Client: The target is the ribosomal processing cysteine protease Prp from Bacillales: MVTVQVTRDTIGQWIRQVSISGHALYDDYGKDIVCAAVSSVSINILNAIETLLDVSLEMEEGEDSIVARVPDMEEPNRAEHVQLLMETLVYSLNAIAKEYPSFVSVRES

The starting minibinder is: SSSRSEDLYDYLSEFFGDDAEELVEVLEERRGGDFLEELAEAAEEEGKEEVIAALVNVVYQADKTGNELAIEAALNTLEFFLERLS

Predicted starting complex, target first:
């Protein structure tokens, strides 16, 4: 199962961190379209934040995990744009989890 | 009086170069011309250009994989964003 952990600030307003770990095990490695879709959406949105919005995320990568933490930002408009992309990431991962609930789980904290 | 579709092509060409035409075809094929018009209008709004480019890039990269679930997930990010504007 892929586990997605969404961490927000104390008020629940701003996404501070997204953690994605595990394997969907929907199909064999190399054929697992669920695992590939989670990876595609996650990696591409996180890369877009860094390359298009020029924001350096605090990234940690493990064997079967990635943790992306949003840094404190000085400009309110840029911070809002990063949050919009993080919310769209969470929305898309929730949509996959809704269709494949035995293979992807999204948790809020 | 430029059309929003011409503006979208120009905008996407800035980011994707020659691939912009294929990308517009993907967007139109999967969601239709009304979606392209809505996306073009959103791309013209002040302060949203970078987010639109980022989400279109997610679609572009997903299309390269040929993974239908990834492509639909990427298109869902665009649809979600556009819904928030309405």

Consultant: Every structure and binding change discussed here is computed by a model, not measured.

Client: Where does A70I stand relative to the starting binder?

Consultant: Far behind it in predicted binding. Binder Ala70, in helix 5, sits against target Ala37, and with isoleucine the model cannot place the binder reliably. That close approach probably leaves no room for a branched side chain.

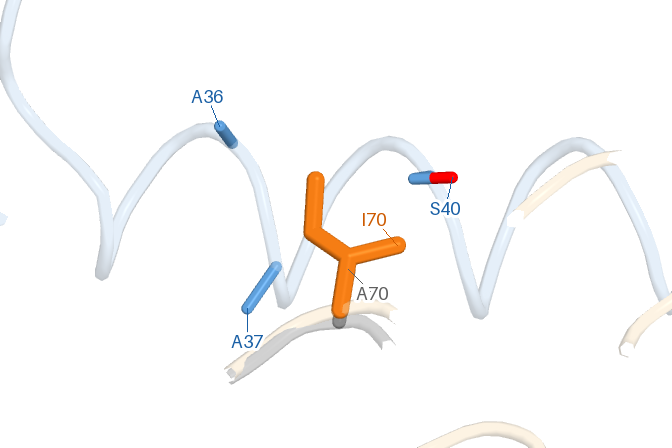
A70I, with the old side chain gray, the new one orange, and target Ala36, Ala37 and Ser40 blue. These views use one predicted model apiece and draw its polar contacts as dashes; only those that persist from model to model count as bonds in the text.

Client: How does predicted affinity change with E50G/A62F/T77H?

Consultant: It falls sharply. In binder helix 4, Glu50 originally meets target Leu53 and Ala62 grazes target Ser40 and Asn44, while Thr77 in helix 5 rests on target Thr88. No dependable binding arrangement emerges afterward. The new rings may crowd the interface, or glycine may loosen the helix.

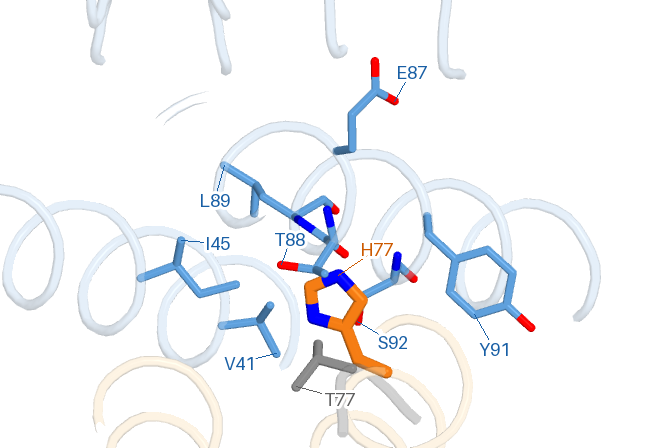
T77H laid onto the earlier pose, with target residues including Thr88, Tyr91 and Ser92.

Client: I'm deciding whether to order V51I. Does it bind better or worse than the starting design?

Consultant: Worse; predicted binding drops. Binder Val51, in helix 4, lies against target His81 and Leu85. Isoleucine adds just one carbon, yet the binder's placement becomes uncertain, which suggests a site sensitive to shape.

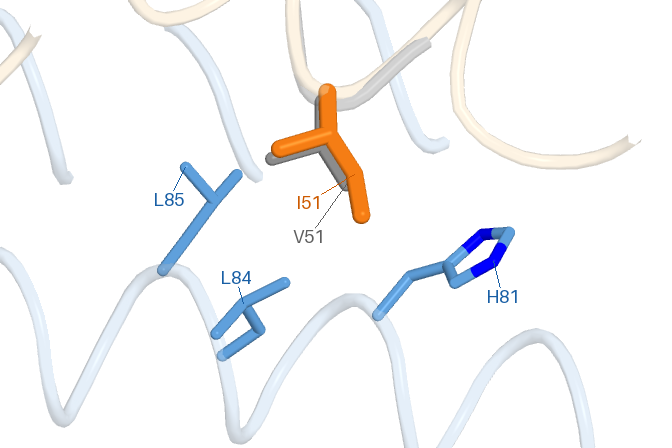
V51I beside target His81, Leu84 and Leu85.

Client: Can K48Y/L69I/A73L be regarded as beneficial?

Consultant: Yes, it is predicted to be beneficial, and it becomes the current lead. The binder's loop residue Lys48 only skims target Glu80 and Leu84, whereas tyrosine lies against His81 and Leu84. In helix 5, Ile69 trades target Val34 for Ile33, keeping Ala37 and Tyr100. Binder Leu73 gives up alanine's backbone hydrogen bond to target Ser92 but nestles among Val41, Ser92 and Ile96. Binder Val58 also reaches target Val41, and binder Thr77 hydrogen-bonds to target Ser92. Greater hydrophobic burial probably helps, though no single mutation can be credited.

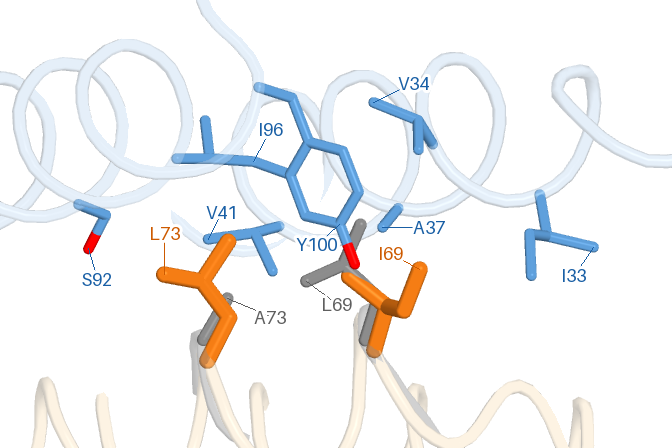
L69I and A73L with target residues including Ile33, Ala37, Val41, Ser92 and Ile96.

Client: Were the current lead to carry N67Q, how would it fare?

Consultant: Likely worse, by the prediction. The binder's loop residue Asn67 touches target Ile33 and hydrogen-bonds to its backbone. Glutamine merely brushes target Ala36, and binder Ala70 loses target Ala37. The longer amide seems poorly spaced for that bond.

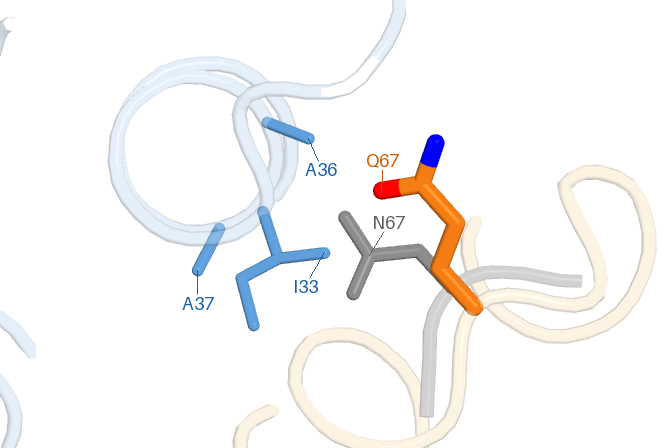
N67Q near target Ile33, Ala36 and Ala37.

Client: Does F80P/F81W gain or lose affinity?

Consultant: It loses predicted affinity. These helix 5 positions keep their respective target partners, Tyr91 and Leu84, but the hydrogen bond from binder Thr77 to target Ser92 disappears. Proline may distort the helix, although tryptophan's bulk could also contribute.

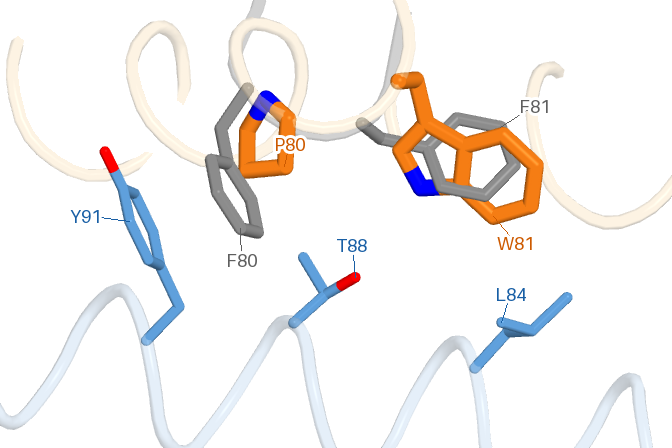
F80P and F81W with target Leu84, Thr88 and Tyr91.

Client: Where does A54V stand against the current lead?

Consultant: Ahead in predicted binding, so it is carried forward. Binder Ala54, in helix 4, scarcely reaches target Ala48 and Leu52. Valine settles among target Ala48, Ile49, Leu52 and Leu85, apparently filling a hydrophobic hollow. Binder Leu73 also gains target Val38. Together these seem to outweigh the contacts lost between binder Gln61 and target Asn44, and between binder Ile69 and target Tyr100.

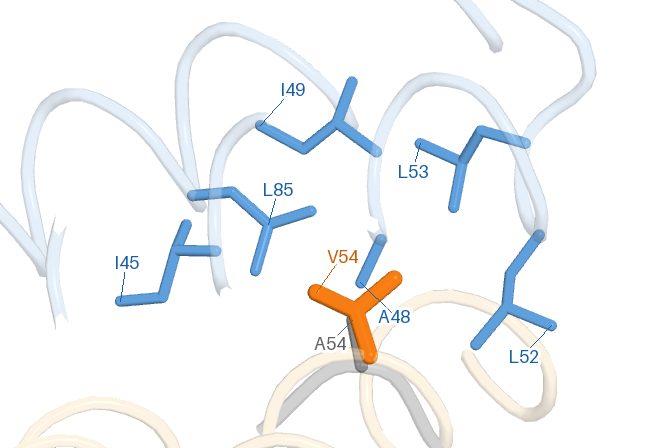
A54V among target residues including Ala48, Ile49, Leu52 and Leu85.

Client: Describe the change in predicted affinity from E50K/N67H.

Consultant: It falls steeply. In the current lead, Glu50 contacts target Leu53 and Asn67 bonds to the backbone of target Ile33. The new design yields no trustworthy complex, so the charge reversal, the ring in the loop, or both could be responsible.

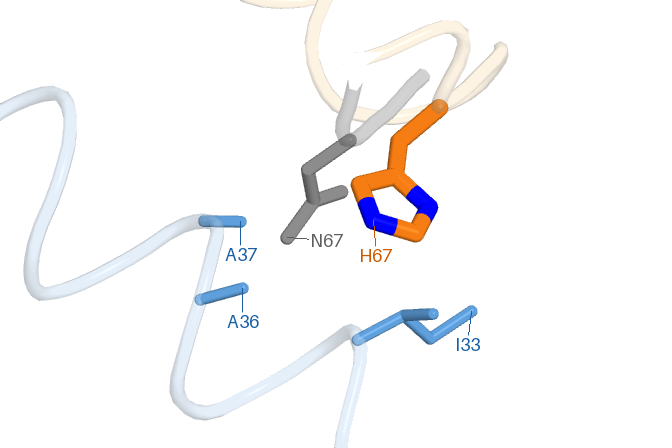
N67H near target Ile33, Ala36 and Ala37.

Client: If I order F15H/V51A/F80N, should I expect better or worse binding?

Consultant: Much worse, the model predicts. In helix 1, His15 loses phenylalanine's faint touch on target Leu52. Binder Ala51 keeps target Leu85 but loses His81. Binder Asn80 retains target Tyr91 and adds a hydrogen bond to Ser92, while binder Leu55 and Phe81 gain target Ile45 and Leu85, respectively. All three mutations remove hydrophobic surface, which may cost more than the new contacts return.

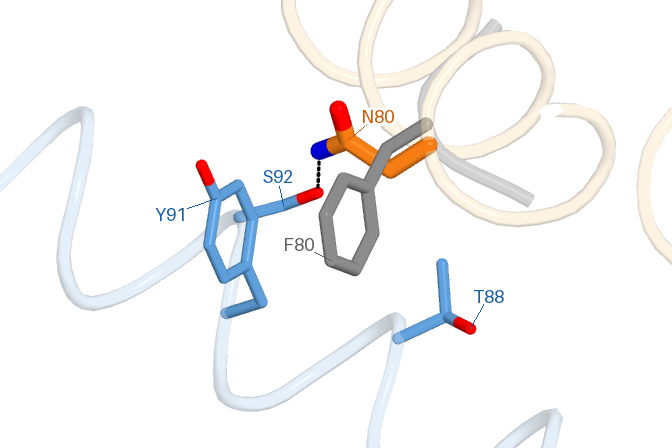
F80N with target Thr88, Tyr91 and Ser92.

Client: Is V51W/A74P beneficial for engaging the target?

Consultant: No, it is predicted to be detrimental. Binder Trp51 swaps target His81 for Leu84, keeps Leu85 and hydrogen-bonds to Thr88. In helix 5, Pro74 loses alanine's light contact with target Val41. Despite some gains elsewhere, binder Val54 parts from target Ile49 and Leu52. The large ring may lift Val54 from its hollow, or proline may strain the helix.

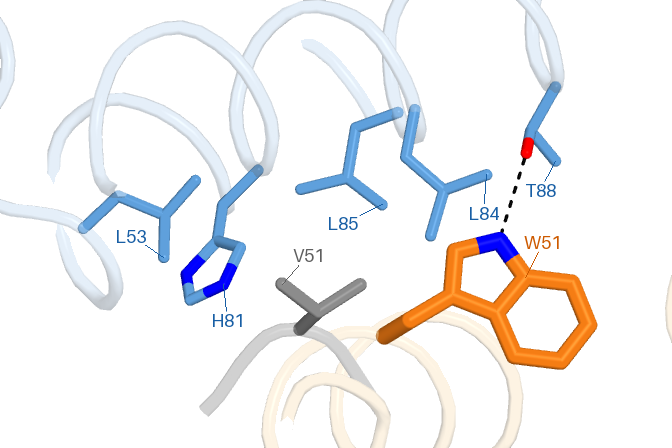
V51W with target Leu53, His81, Leu84, Leu85 and Thr88.

Client: How would N67Q fare now that the current lead has Val54?

Consultant: Likely far worse, according to the model. Binder Gln67 still touches target Ile33 but lacks asparagine's bond to the backbone, and the binder shifts. New contacts form, including a hydrogen bond from binder Tyr48 to target His81, but binder Val51 loses target His81 and binder Val54 loses target Ile49 and Leu85. The loop's bond may help keep this design aligned.

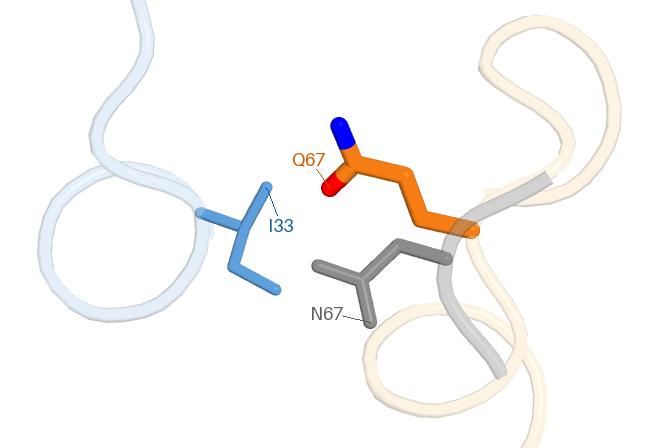
N67Q beside target Ile33, with the old binder laid onto the new pose.

Client: Explain whether V54F/T77N gains or loses affinity.

Consultant: It loses a great deal of predicted affinity, and the model finds no convincing way to seat it. Phenylalanine may overfill the hollow around target Ala48 and Ile49 that binder Val54 occupies. Asparagine may also fail to reproduce binder Thr77's fit against target Thr88 and its hydrogen bond to Ser92.

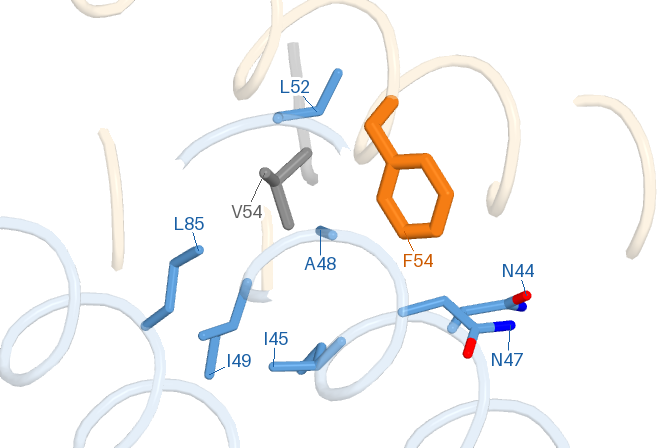
V54F among target residues including Ala48, Ile49, Leu52 and Leu85.

Client: Where does V51Y/A70I/F81E stand relative to the current lead?

Consultant: Far behind in the predictions, with no reliable complex to inspect. The replaced binder residues all have target partners: His81 and Leu85 for Val51, Ala37 for Ala70, and Leu84 for Phe81. A70I alone fares badly in the starting binder, and a ring at 51 or a charge facing leucine could add to the damage.

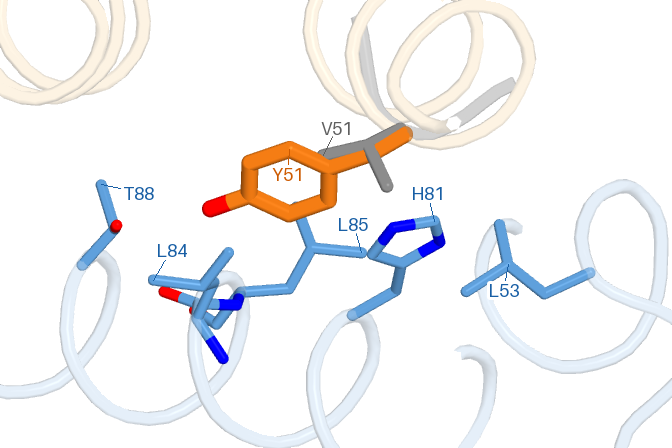
V51Y laid onto the earlier pose, with target residues including His81, Leu84 and Leu85.

Client: What does A53L do to predicted affinity?

Consultant: It holds about steady, and the current lead stays. In helix 4, leucine turns alanine's glancing contact with target Leu52 into a full one, while binder Val54 exchanges target Ile49 for Leu53. The gain may be offset by that rearrangement next door.

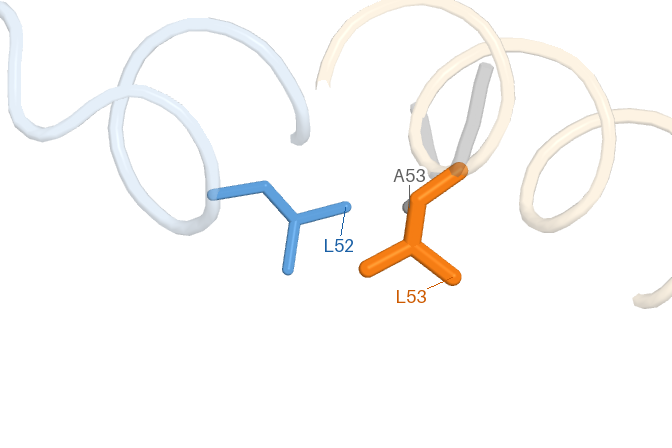
A53L beside target Leu52.

Client: I'm considering E50Q/V54N/F81V. Does it bind better or worse?

Consultant: Far worse; predicted binding drops, and the binder's position is unresolved. Asparagine would put a polar amide in binder Val54's hydrophobic hollow, and valine may fall short of target Leu84, which binder Phe81 reaches. Neither effect can be separated from that of Gln50 beside target Leu53.

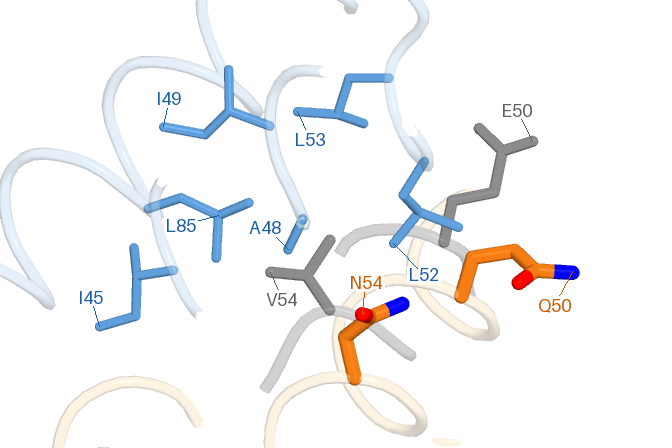
V54N and E50Q with target residues including Ile49, Leu52, Leu53 and Leu85.

Client: Can E50Y be regarded as beneficial?

Consultant: No, it is predicted to make little difference, and it is not kept. Binder Glu50 contacts target Leu53, while tyrosine also covers Leu52, His81 and Leu85. However, the binder shifts, and its Tyr48 and Val51 lose target His81, with Val51 also trading target Leu85 for Leu84. The gains and losses appear to cancel.

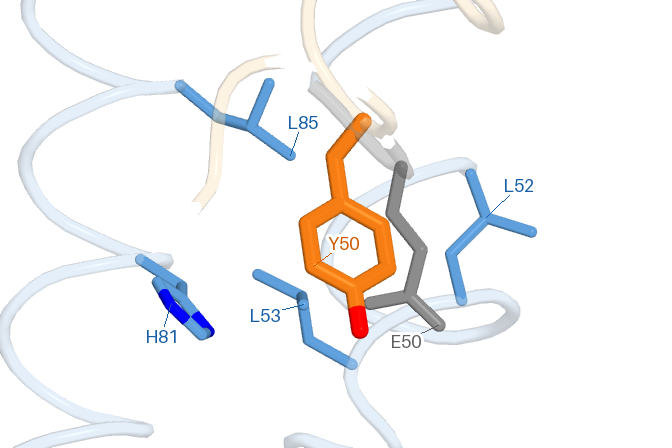
E50Y with target Leu52, Leu53, His81 and Leu85, the old binder laid onto the new pose.

Client: Were the binder to carry A62V/N67Q, how would it fare?

Consultant: Likely better, by the prediction, and it becomes the current lead. In helix 4, Ala62 has no consistent partner, whereas valine reaches target Val41 and Asn44. Binder Gln67 gives up target Ile33 and only skims Ala36. Since N67Q alone does far worse in the same background, the benefit points to Val62, probably through filling unused space.

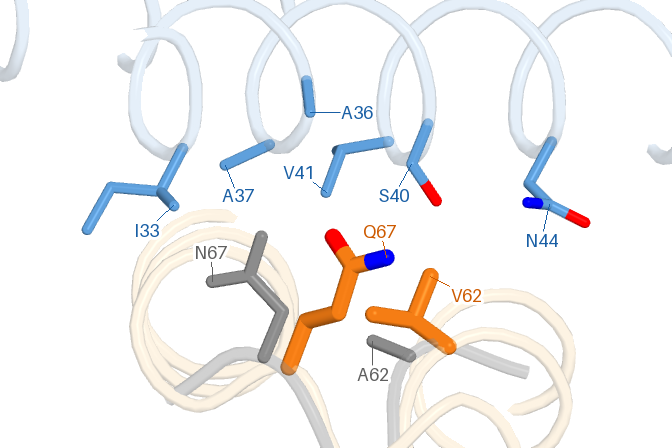
A62V and N67Q with target residues including Ile33, Ala36, Val41 and Asn44.

Client: Does L73Y/A74L/R84Y gain or lose affinity?

Consultant: It loses predicted affinity heavily. In helix 5, Tyr73 keeps target Ile96 and adds Ala95, but abandons Val38, Val41 and Ser92. Binder Leu74 presses against target Val41 and Ile45, while binder Tyr84 loses arginine's weak contacts around target Glu87. Binder Val54, Val62 and Thr77 each lose some packing too. The added bulk plausibly pries apart a close fit.

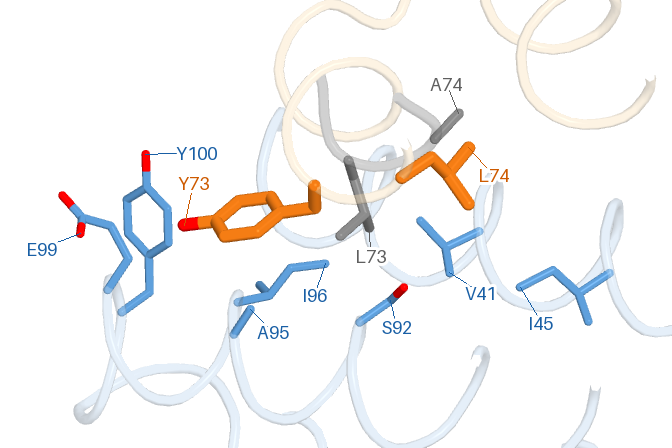
L73Y and A74L with target residues including Val41, Ile45, Ser92, Ala95 and Ile96.

Client: Which design is best overall?

Consultant: The one carrying K48Y/A54V/A62V/N67Q/L69I/A73L, predicted to bind far better than the start: SSSRSEDLYDYLSEFFGDDAEELVEVLEERRGGDFLEELAEAAEEEGYEEVIAVLVNVVYQVDKTGQEIAIELALNTLEFFLERLS

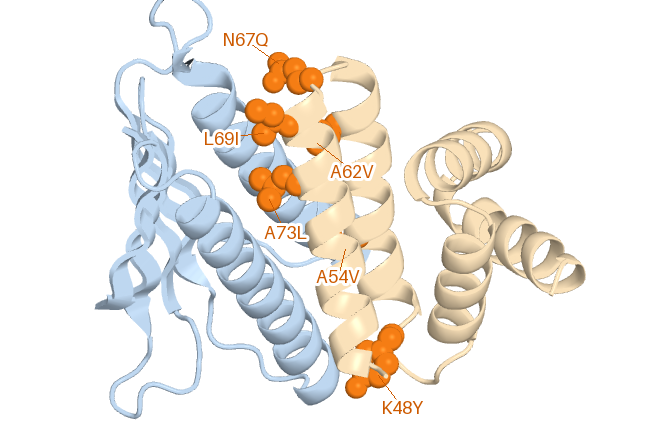
The final complex, with the target pale blue, the binder pale orange and side chains changed from the start as orange spheres.

Client: What does this target want from a binder?

Consultant: The predictions favor a closely fitted, mostly hydrophobic face on binder helices 4 and 5. On helix 4, they favor valine at 51 against target His81 and Leu85, at 54 in the hollow lined by target Ala48, Ile49, Leu52 and Leu85, and at 62, joining binder Val58 against target Val41 and Asn44.

On helix 5, the favored design keeps a small Ala70 opposite target Ala37, Thr77 hydrogen-bonded to target Ser92, and Phe80 and Phe81 against target Tyr91 and Leu84. Binder Ile69, Leu73 and the loop's Tyr48 are supported as a group. Binder Gln67 is unfavorable alone, so pairing Asn67 with Val62 is a reasonable but untested idea.

The predictions argue against isoleucine at binder positions 51 and 70. Less directly, since these come in combinations, they discourage proline in helix 5, large rings at 51, 54, 62 or 73, and polar replacements at 54, 80 or 81. Larger side chains at 50 and 53 add contacts without predicted benefit, so modest growth into empty hydrophobic space looks more useful than bulk alone.